Editing a minibinder against a phosphopantetheine attachment site protein

The target is a phosphopantetheine attachment site family protein from Mycobacteriales.

Target sequence: MDLTAVEDIILGFLAEDDGCPIDELRQELLAGGRDLPVDSLLAVEVLVRVQNATGVKLPANPDTALALRSVRGFAMAVFSRLRGTEFGSQPA

Starting binder: SFEDLFSAAEREAAERIAARFPDDAEEIAEHLEMHAAYVPKADRERRRLKGVIAYLRYLIARRQ

The two are predicted to dock like this:
């Protein structure tokens, strides 16, 4: 799973909660060249859904809170954890 | 009453989170605390987040 795939998962949950088509959100991201602003309540709800979908767990700390302010930052934090999980350990 | 200390919107948001994410509600509260800590005191967003967090923690405590 690459960074673009993680972004698509995040956008999918955002589109579902916002009620708009995912391709419109993606166009806004691409057209603006900037990260989309993400509401704090929405971001944390989406975080839980992303964690359940990917198996990633982000800690409740300032770095995570900062990352969740944008789709790009959110995706990068999740992707970084995915690589750490694949690389380091399989406790099962 | 305790509920009267919160806006209807704050109560509704907390109730929705608790109903939708019952197993993750405490984790959600922890993350929201981190977000609120970096919002300026004068910003209405900070008050909104603190209200939602406090009511969510109240709902969690009632389950125990």
């Amino acid at each position: 799973m690459d960074l673009t795939a993680v972004e698509d998962i995040i956008l999918g949950f955002l589109a579902e909660d916002d009620g708009c088509p995912i391709d419109e959100l993606r166009q806004e991201l691409l057209a603006g060249g900037r990260d989309l602003p993400v509401d704090s309540l929405l971001a944390v709800e989406v975080l839980v859904r992303v964690q359940n979908a990917t198996g990633v767990k982000l800690p409740a700390n300032p770095d995570t809170a900062l990352a969740l302010r944008s789709v790009r930052g959110f995706a990068m934090a999740v992707f970084s954890r995915l690589r750490g999980t694949e690389f380091g350990s399989q406790p099962a | 009453s305790f509920e009267d200390l919160f806006s209807a919107a704050e109560r509704e948001a907390a109730e929705r989170i608790a109903a939708r994410f019952p197993d993750d509600a405490e984790e959600i509260a922890e993350h929201l605390e981190m977000h609120a800590a970096y919002v300026p005191k004068a910003d209405r967003e900070r008050r909104r987040l603190k209200g939602v967090i406090a009511y969510l923690r109240y709902l969690i405590a009632r389950r125990q």

All structures and binding outcomes here are computed predictions, not measurements.

1. The first design edits the starting binder with R16W, I17L, D24T and E30K. In helix 1, R16 forms a salt bridge with target E45, and I17 lies against the same glutamate. Loop residue D24 meets target V48, while E30 in helix 2 grazes target A60. The design underperforms in silico, so the starting binder remains the parent. W16 still touches target E45 but cannot pair with its charge, and L17 makes no lasting contact. The lost salt bridge is one plausible cost.

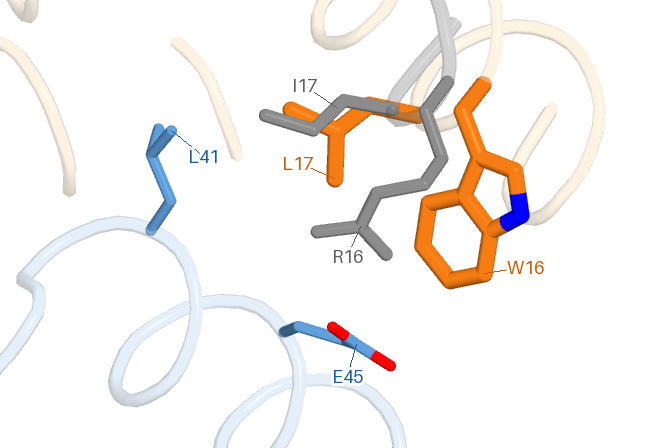
R16W and I17L, with old side chains in gray, new ones in orange, and target L41 and E45 in blue. The close-ups each come from a single predicted structure, whose polar contacts are dashed; a bond that most other predictions lack is treated as absent in the text.

2. M34Y and H35Q both fall in helix 2. M34 rests on the target's A60, N61 and P62, while H35 hydrogen-bonds to target S40 and touches target A65 and L68. The pair is predicted to stabilize the complex, and this design becomes the parent. Y34 covers the same residues as the methionine. Q35 keeps the bond to target S40 and adds one to the backbone of target A65. Either that bond or the broader aromatic surface could be responsible.

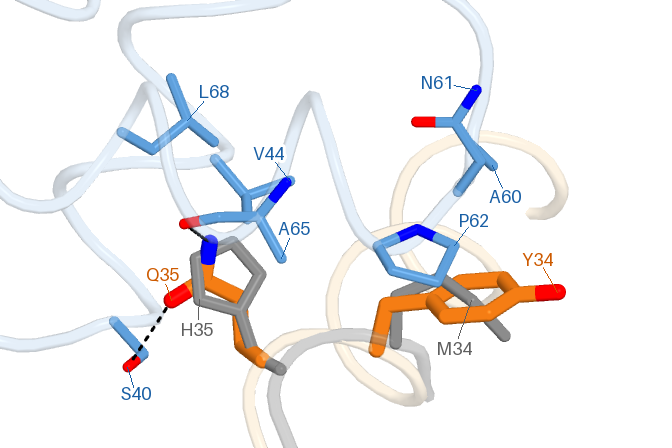
H35Q and M34Y near target S40, A60, N61, P62 and A65.

3. Next come H31K, L32T and Y38W in helix 2, with V52Y in helix 3. On the target, H31 touches V44, L47, A60 and T64; L32 touches L41 and V44; Y38 touches P62, A65 and L66; and V52 touches L41. The predicted effect is strongly negative, and the parent stays. The binder cannot be placed reliably, so its new contacts are unknown. Charged and polar side chains may suit this largely nonpolar patch poorly.

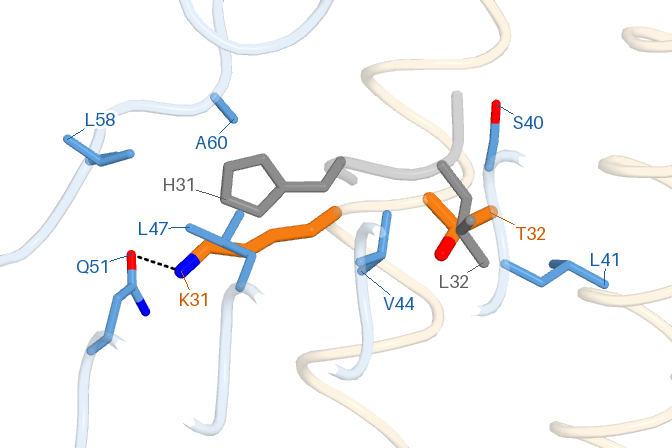
H31K and L32T with target L41, V44, L47 and A60.

4. L32N replaces the leucine against target L41 and V44, and Y38F removes the hydroxyl from the ring beside target P62, A65 and L66. The design falls far short of the parent in silico and is dropped. No dependable binding arrangement emerges. Putting an amide against hydrophobic side chains seems the likelier cause, though neither edit is tested alone.

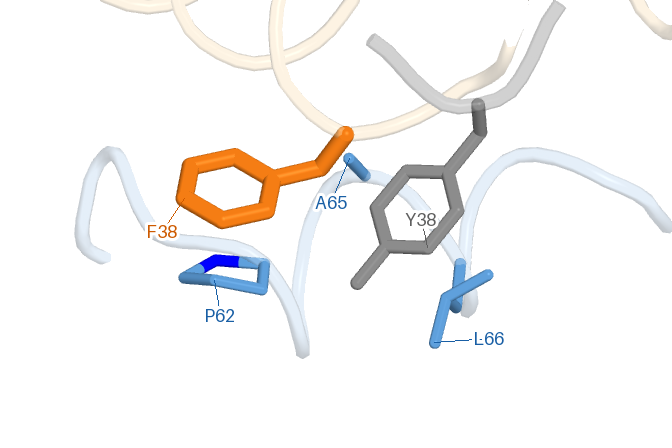
Y38F with target P62, A65 and L66.

5. E27D shortens a helix 2 glutamate that hydrogen-bonds to target Q51 and pairs with target K57. L32K accompanies it, facing target L41 and V44. These edits are predicted to destabilize the complex severely and are discarded. Placement is again uncertain. All three designs with this result put a polar or charged residue at binder position 32, suggesting that it needs a hydrophobic one.

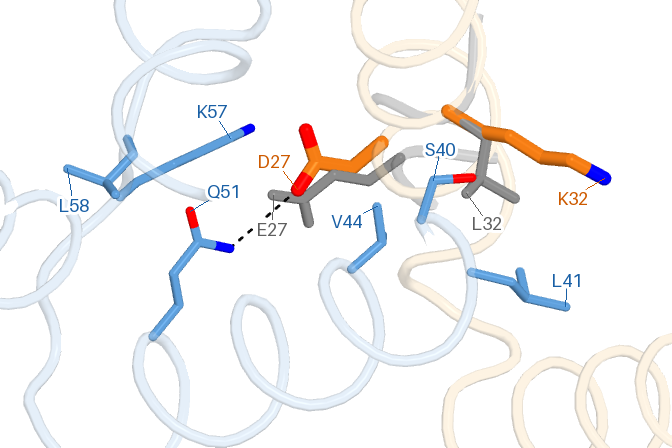
E27D and L32K with target L41, V44, Q51 and K57.

6. F21N removes a loop ring lying across target E45, V48 and R49, and H31I replaces the histidine against target V44, L47, A60 and T64. The predicted effect is negative, leaving the parent unchanged. N21 reaches only target V48, I31 shifts to target A60 and A65, and binder R20 loses its salt bridge to target D17. New contacts elsewhere, including a salt bridge from binder D24 to target K57, apparently do not make up for the two rings.

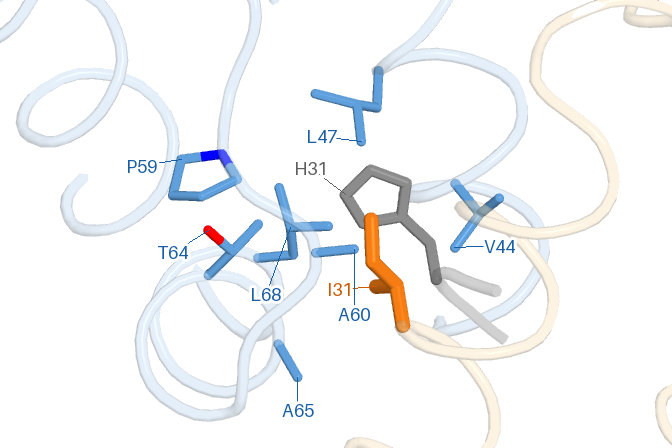
H31I among target V44, L47, A60, T64 and A65.

7. This design combines R20P, D24N, E27D and I28V. R20 in helix 1 forms salt bridges with target D17 and E45, and E27 engages target Q51 and K57. D24 touches target V48, and I28 in helix 2 touches target V44 and V48. The set is predicted to diminish binding and is not kept. The salt bridges from positions 20 and 27 disappear, and V28 retains only target V48. Shorter side chains probably lack the reach, and proline may also disturb the helix.

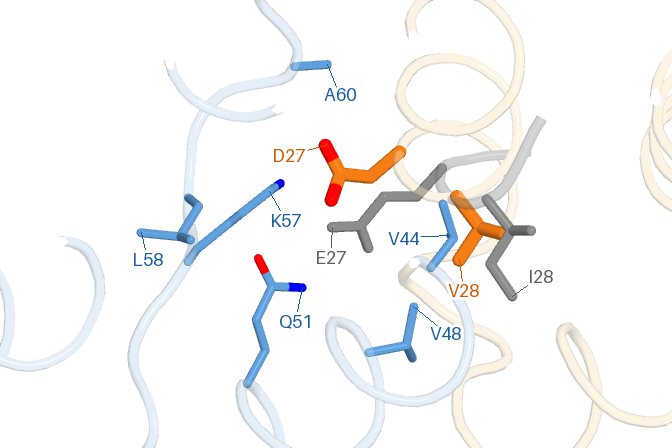
E27D and I28V facing target V44, V48, Q51 and K57.

8. A8P and A18L alter helix 1 positions with no lasting target contact. With them come D24Q, beside target V48, and Y38L, beside target P62, A65 and L66. The design outperforms the parent in silico and replaces it. Q24 keeps its contact and adds a hydrogen bond to target N52, while L38 lies against target A65, L66 and R69. The longer amide and the leucine's fit may both help, although indirect effects of P8 and L18 cannot be excluded.

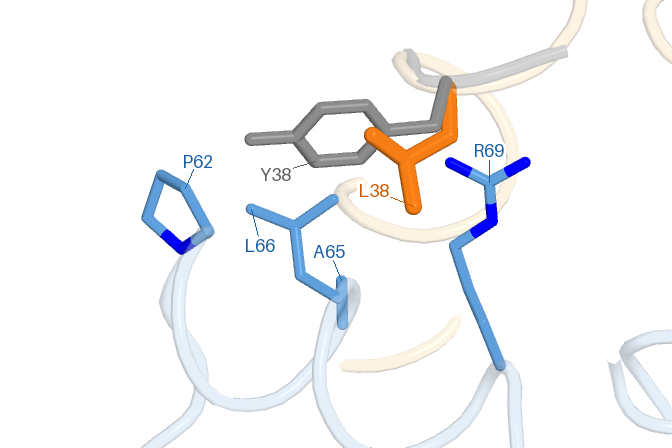
Y38L beside target P62, A65, L66 and R69.

9. Q24M replaces the glutamine that meets target V48 and N52, and E45A removes a binder helix 3 charge close to the similarly charged target D39. Predicted binding is essentially unchanged, so the parent stays. M24 touches target V48 without the hydrogen bond, and A45 has no consistent partner. Losing a bond may offset relieving a repulsion, or both may matter little.

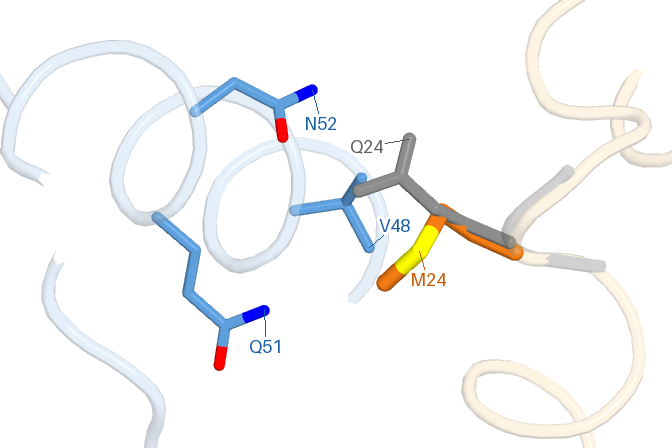
Q24M near target V48, Q51 and N52.

10. I28Q alone changes the side chain against target V44 and V48. The predicted effect is neutral, and I28 is retained. Q28 touches both valines, perhaps through its methylene groups, which suggests that this position tolerates a polar tip.

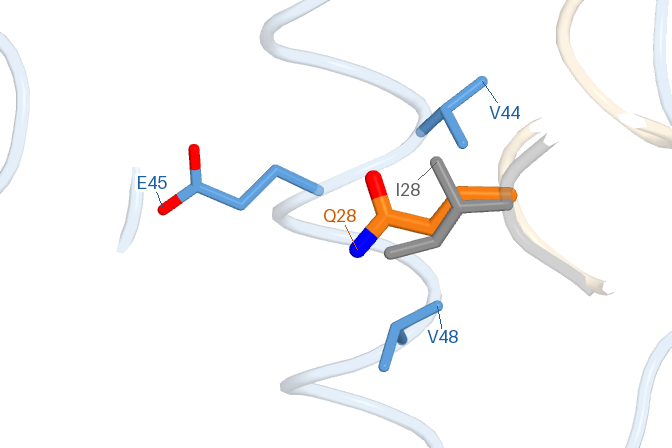
I28Q with target V44, E45 and V48.

11. A13I, R16F, F21V and R48Y are made together. A13 in helix 1 grazes target L41, and F21 covers target E45, V48 and R49. R16 pairs with target E45, and R48 in helix 3 with target D39. The design is predicted to diminish binding sharply and is set aside. I13 and Y48 both meet target L41, but the two salt bridges vanish and V21 only skims target V48. Extra nonpolar contact seems a poor exchange for these losses.

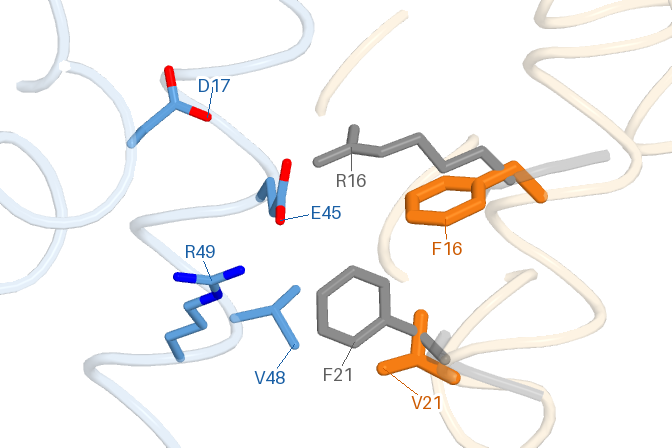
F21V and R16F with target D17, E45, V48 and R49.

12. I17S changes a helix 1 isoleucine that, in this parent, only brushes target L41 and E45. The edit is predicted to boost binding and is carried forward. S17 sits against target L41 and hydrogen-bonds to target E45, although binder Q24 loses its bond to target N52 and binder L49 its contact with target L41. A small hydroxyl probably suits the neighboring carboxylate better than a branched hydrocarbon does.

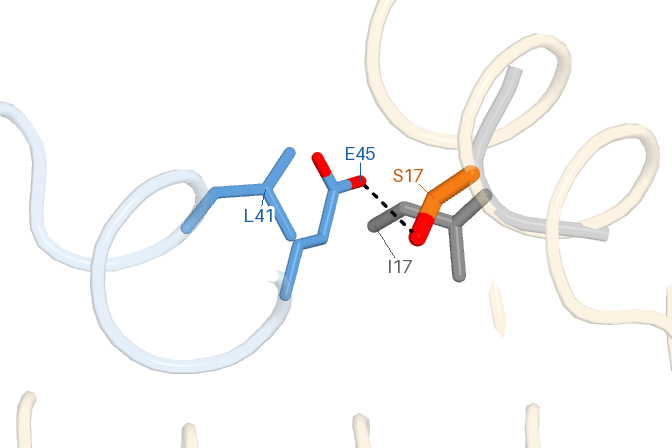
I17S beside target L41 and E45.

13. S17I and L38Y restore earlier residues, alongside A9E and V52T. S17 engages target L41 and E45, and L38 meets target A65, L66 and R69. A9 in helix 1 has no regular partner, and V52 grazes target L41. The design underperforms in silico, so the parent stands. I17 cannot hydrogen-bond to target E45, and Y38 misses target R69. Given the previous design, removing the serine likely explains at least part of the decline.

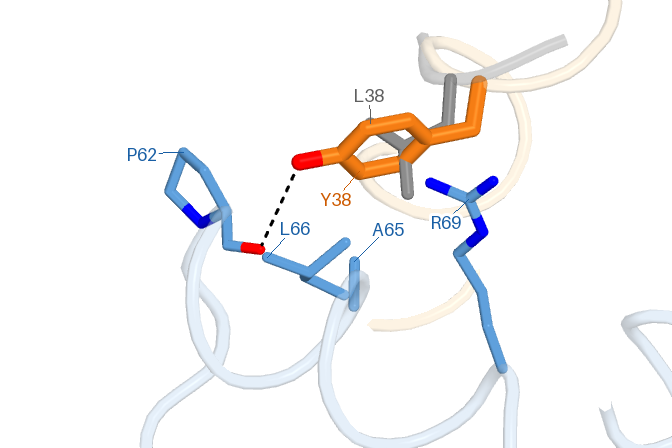
L38Y with target P62, A65, L66 and R69.

14. F21K replaces the ring over target E45, V48 and R49, while R48Y replaces the arginine paired with target D39. The pair is predicted to destabilize the complex and is dropped. K21 brings a positive charge close to target R49, and Y48 finds no stable contact. Repulsion, reduced nonpolar contact and the missing salt bridge could each contribute.

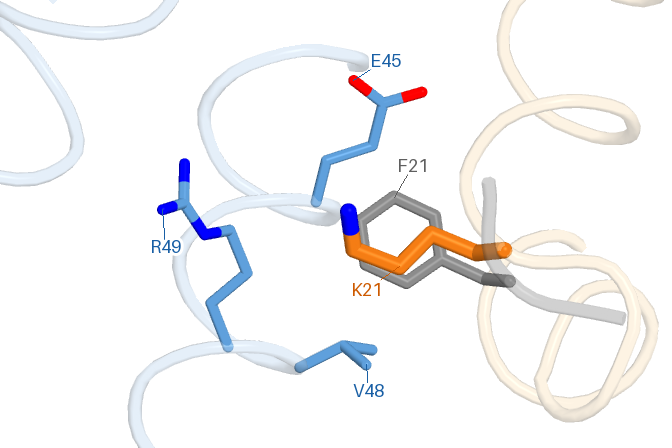
F21K near target E45, V48 and R49.

15. E27I and L32F change the glutamate engaging target Q51 and K57 and the leucine against target S40, L41 and V44. The predicted effect is negative, and neither is kept. I27 loses both polar interactions. F32 still meets target L41 and V44, but binder H31 loses its hydrogen bond to the backbone of target L58. The lost bonds may explain the result, with the larger ring possibly shifting helix 2.

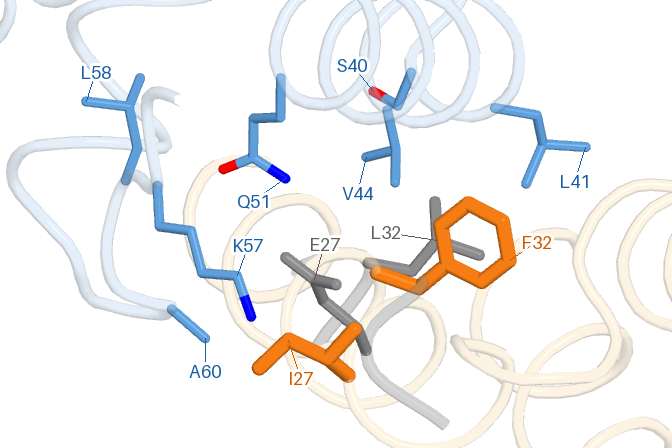
L32F and E27I with target L41, V44, Q51, K57 and L58.

16. F21K returns, now with I28F. F21 spans target E45, V48 and R49, and I28 touches target V44 and V48. This design underperforms by a wide margin in silico and is discarded. K21 moves to target V48 and N52, and F28 extends onto target L41 and E45. Meanwhile, binder S17 loses its hydrogen bond and binder R20 both salt bridges. The bulky ring may crowd the polar network around target E45.

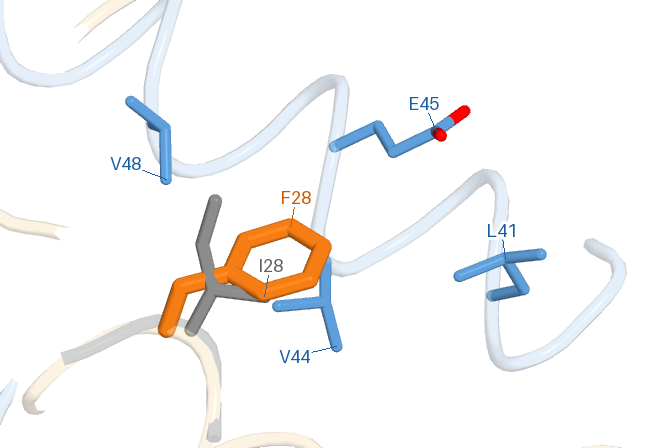
I28F among target L41, V44, E45 and V48.

17. S17N, F21L, E45D and V52L are combined. S17 bonds to target E45, F21 covers target E45, V48 and R49, binder E45 lies near target D39, and V52 skims target L41. The edits are predicted to destabilize the complex greatly, and the parent stays. Yet N17 keeps the hydrogen bond, L21 touches the same residues, D45 has no persistent contact, and L52 meets target L41. The contacts do not explain this result.

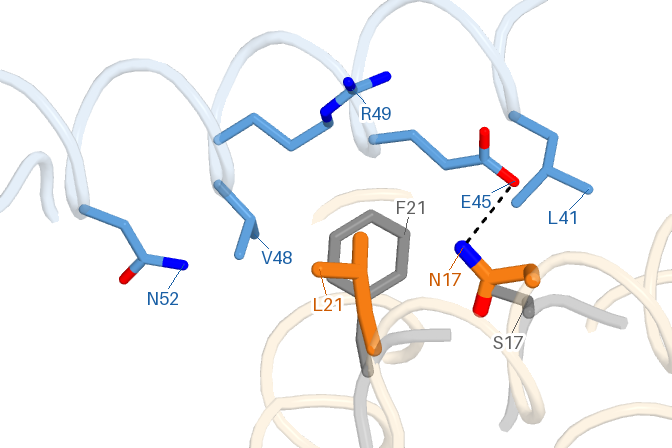
F21L and S17N with target L41, E45, V48 and R49.

The best overall is design 12, which carries A8P, I17S, A18L, D24Q, M34Y, H35Q and Y38L. It far outperforms the starting binder in silico, and its interface is modelled with confidence.

Final binder: SFEDLFSPAEREAAERSLARFPDQAEEIAEHLEYQAALVPKADRERRRLKGVIAYLRYLIARRQ

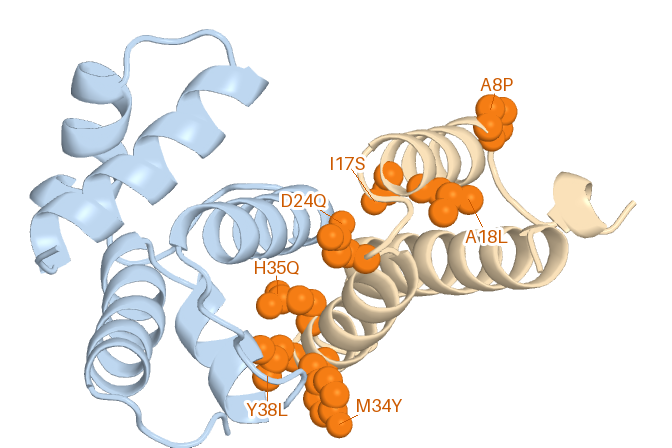
The final complex, with the target in pale blue, the binder in pale orange and side chains that differ from the start as orange spheres.

The predictions favor a binder that covers the target's hydrophobic L41, V44 and V48. That means leucine at binder position 32, phenylalanine at 21, histidine at 31 and a medium-sized side chain, isoleucine or glutamine, at 28. Around this core they favor polar partners: binder S17 for target E45, binder R20 for target D17 and E45, binder E27 for target Q51 and K57, and binder R48 for target D39. Binder Y34, Q35 and L38 suit the target stretch from A60 to R69.

Designs fare worse in silico when they put a polar residue at binder position 32, replace F21, or trade salt bridges for nonpolar bulk. Only I17S and I28Q are tested alone, so the other preferences are inferred from combined edits.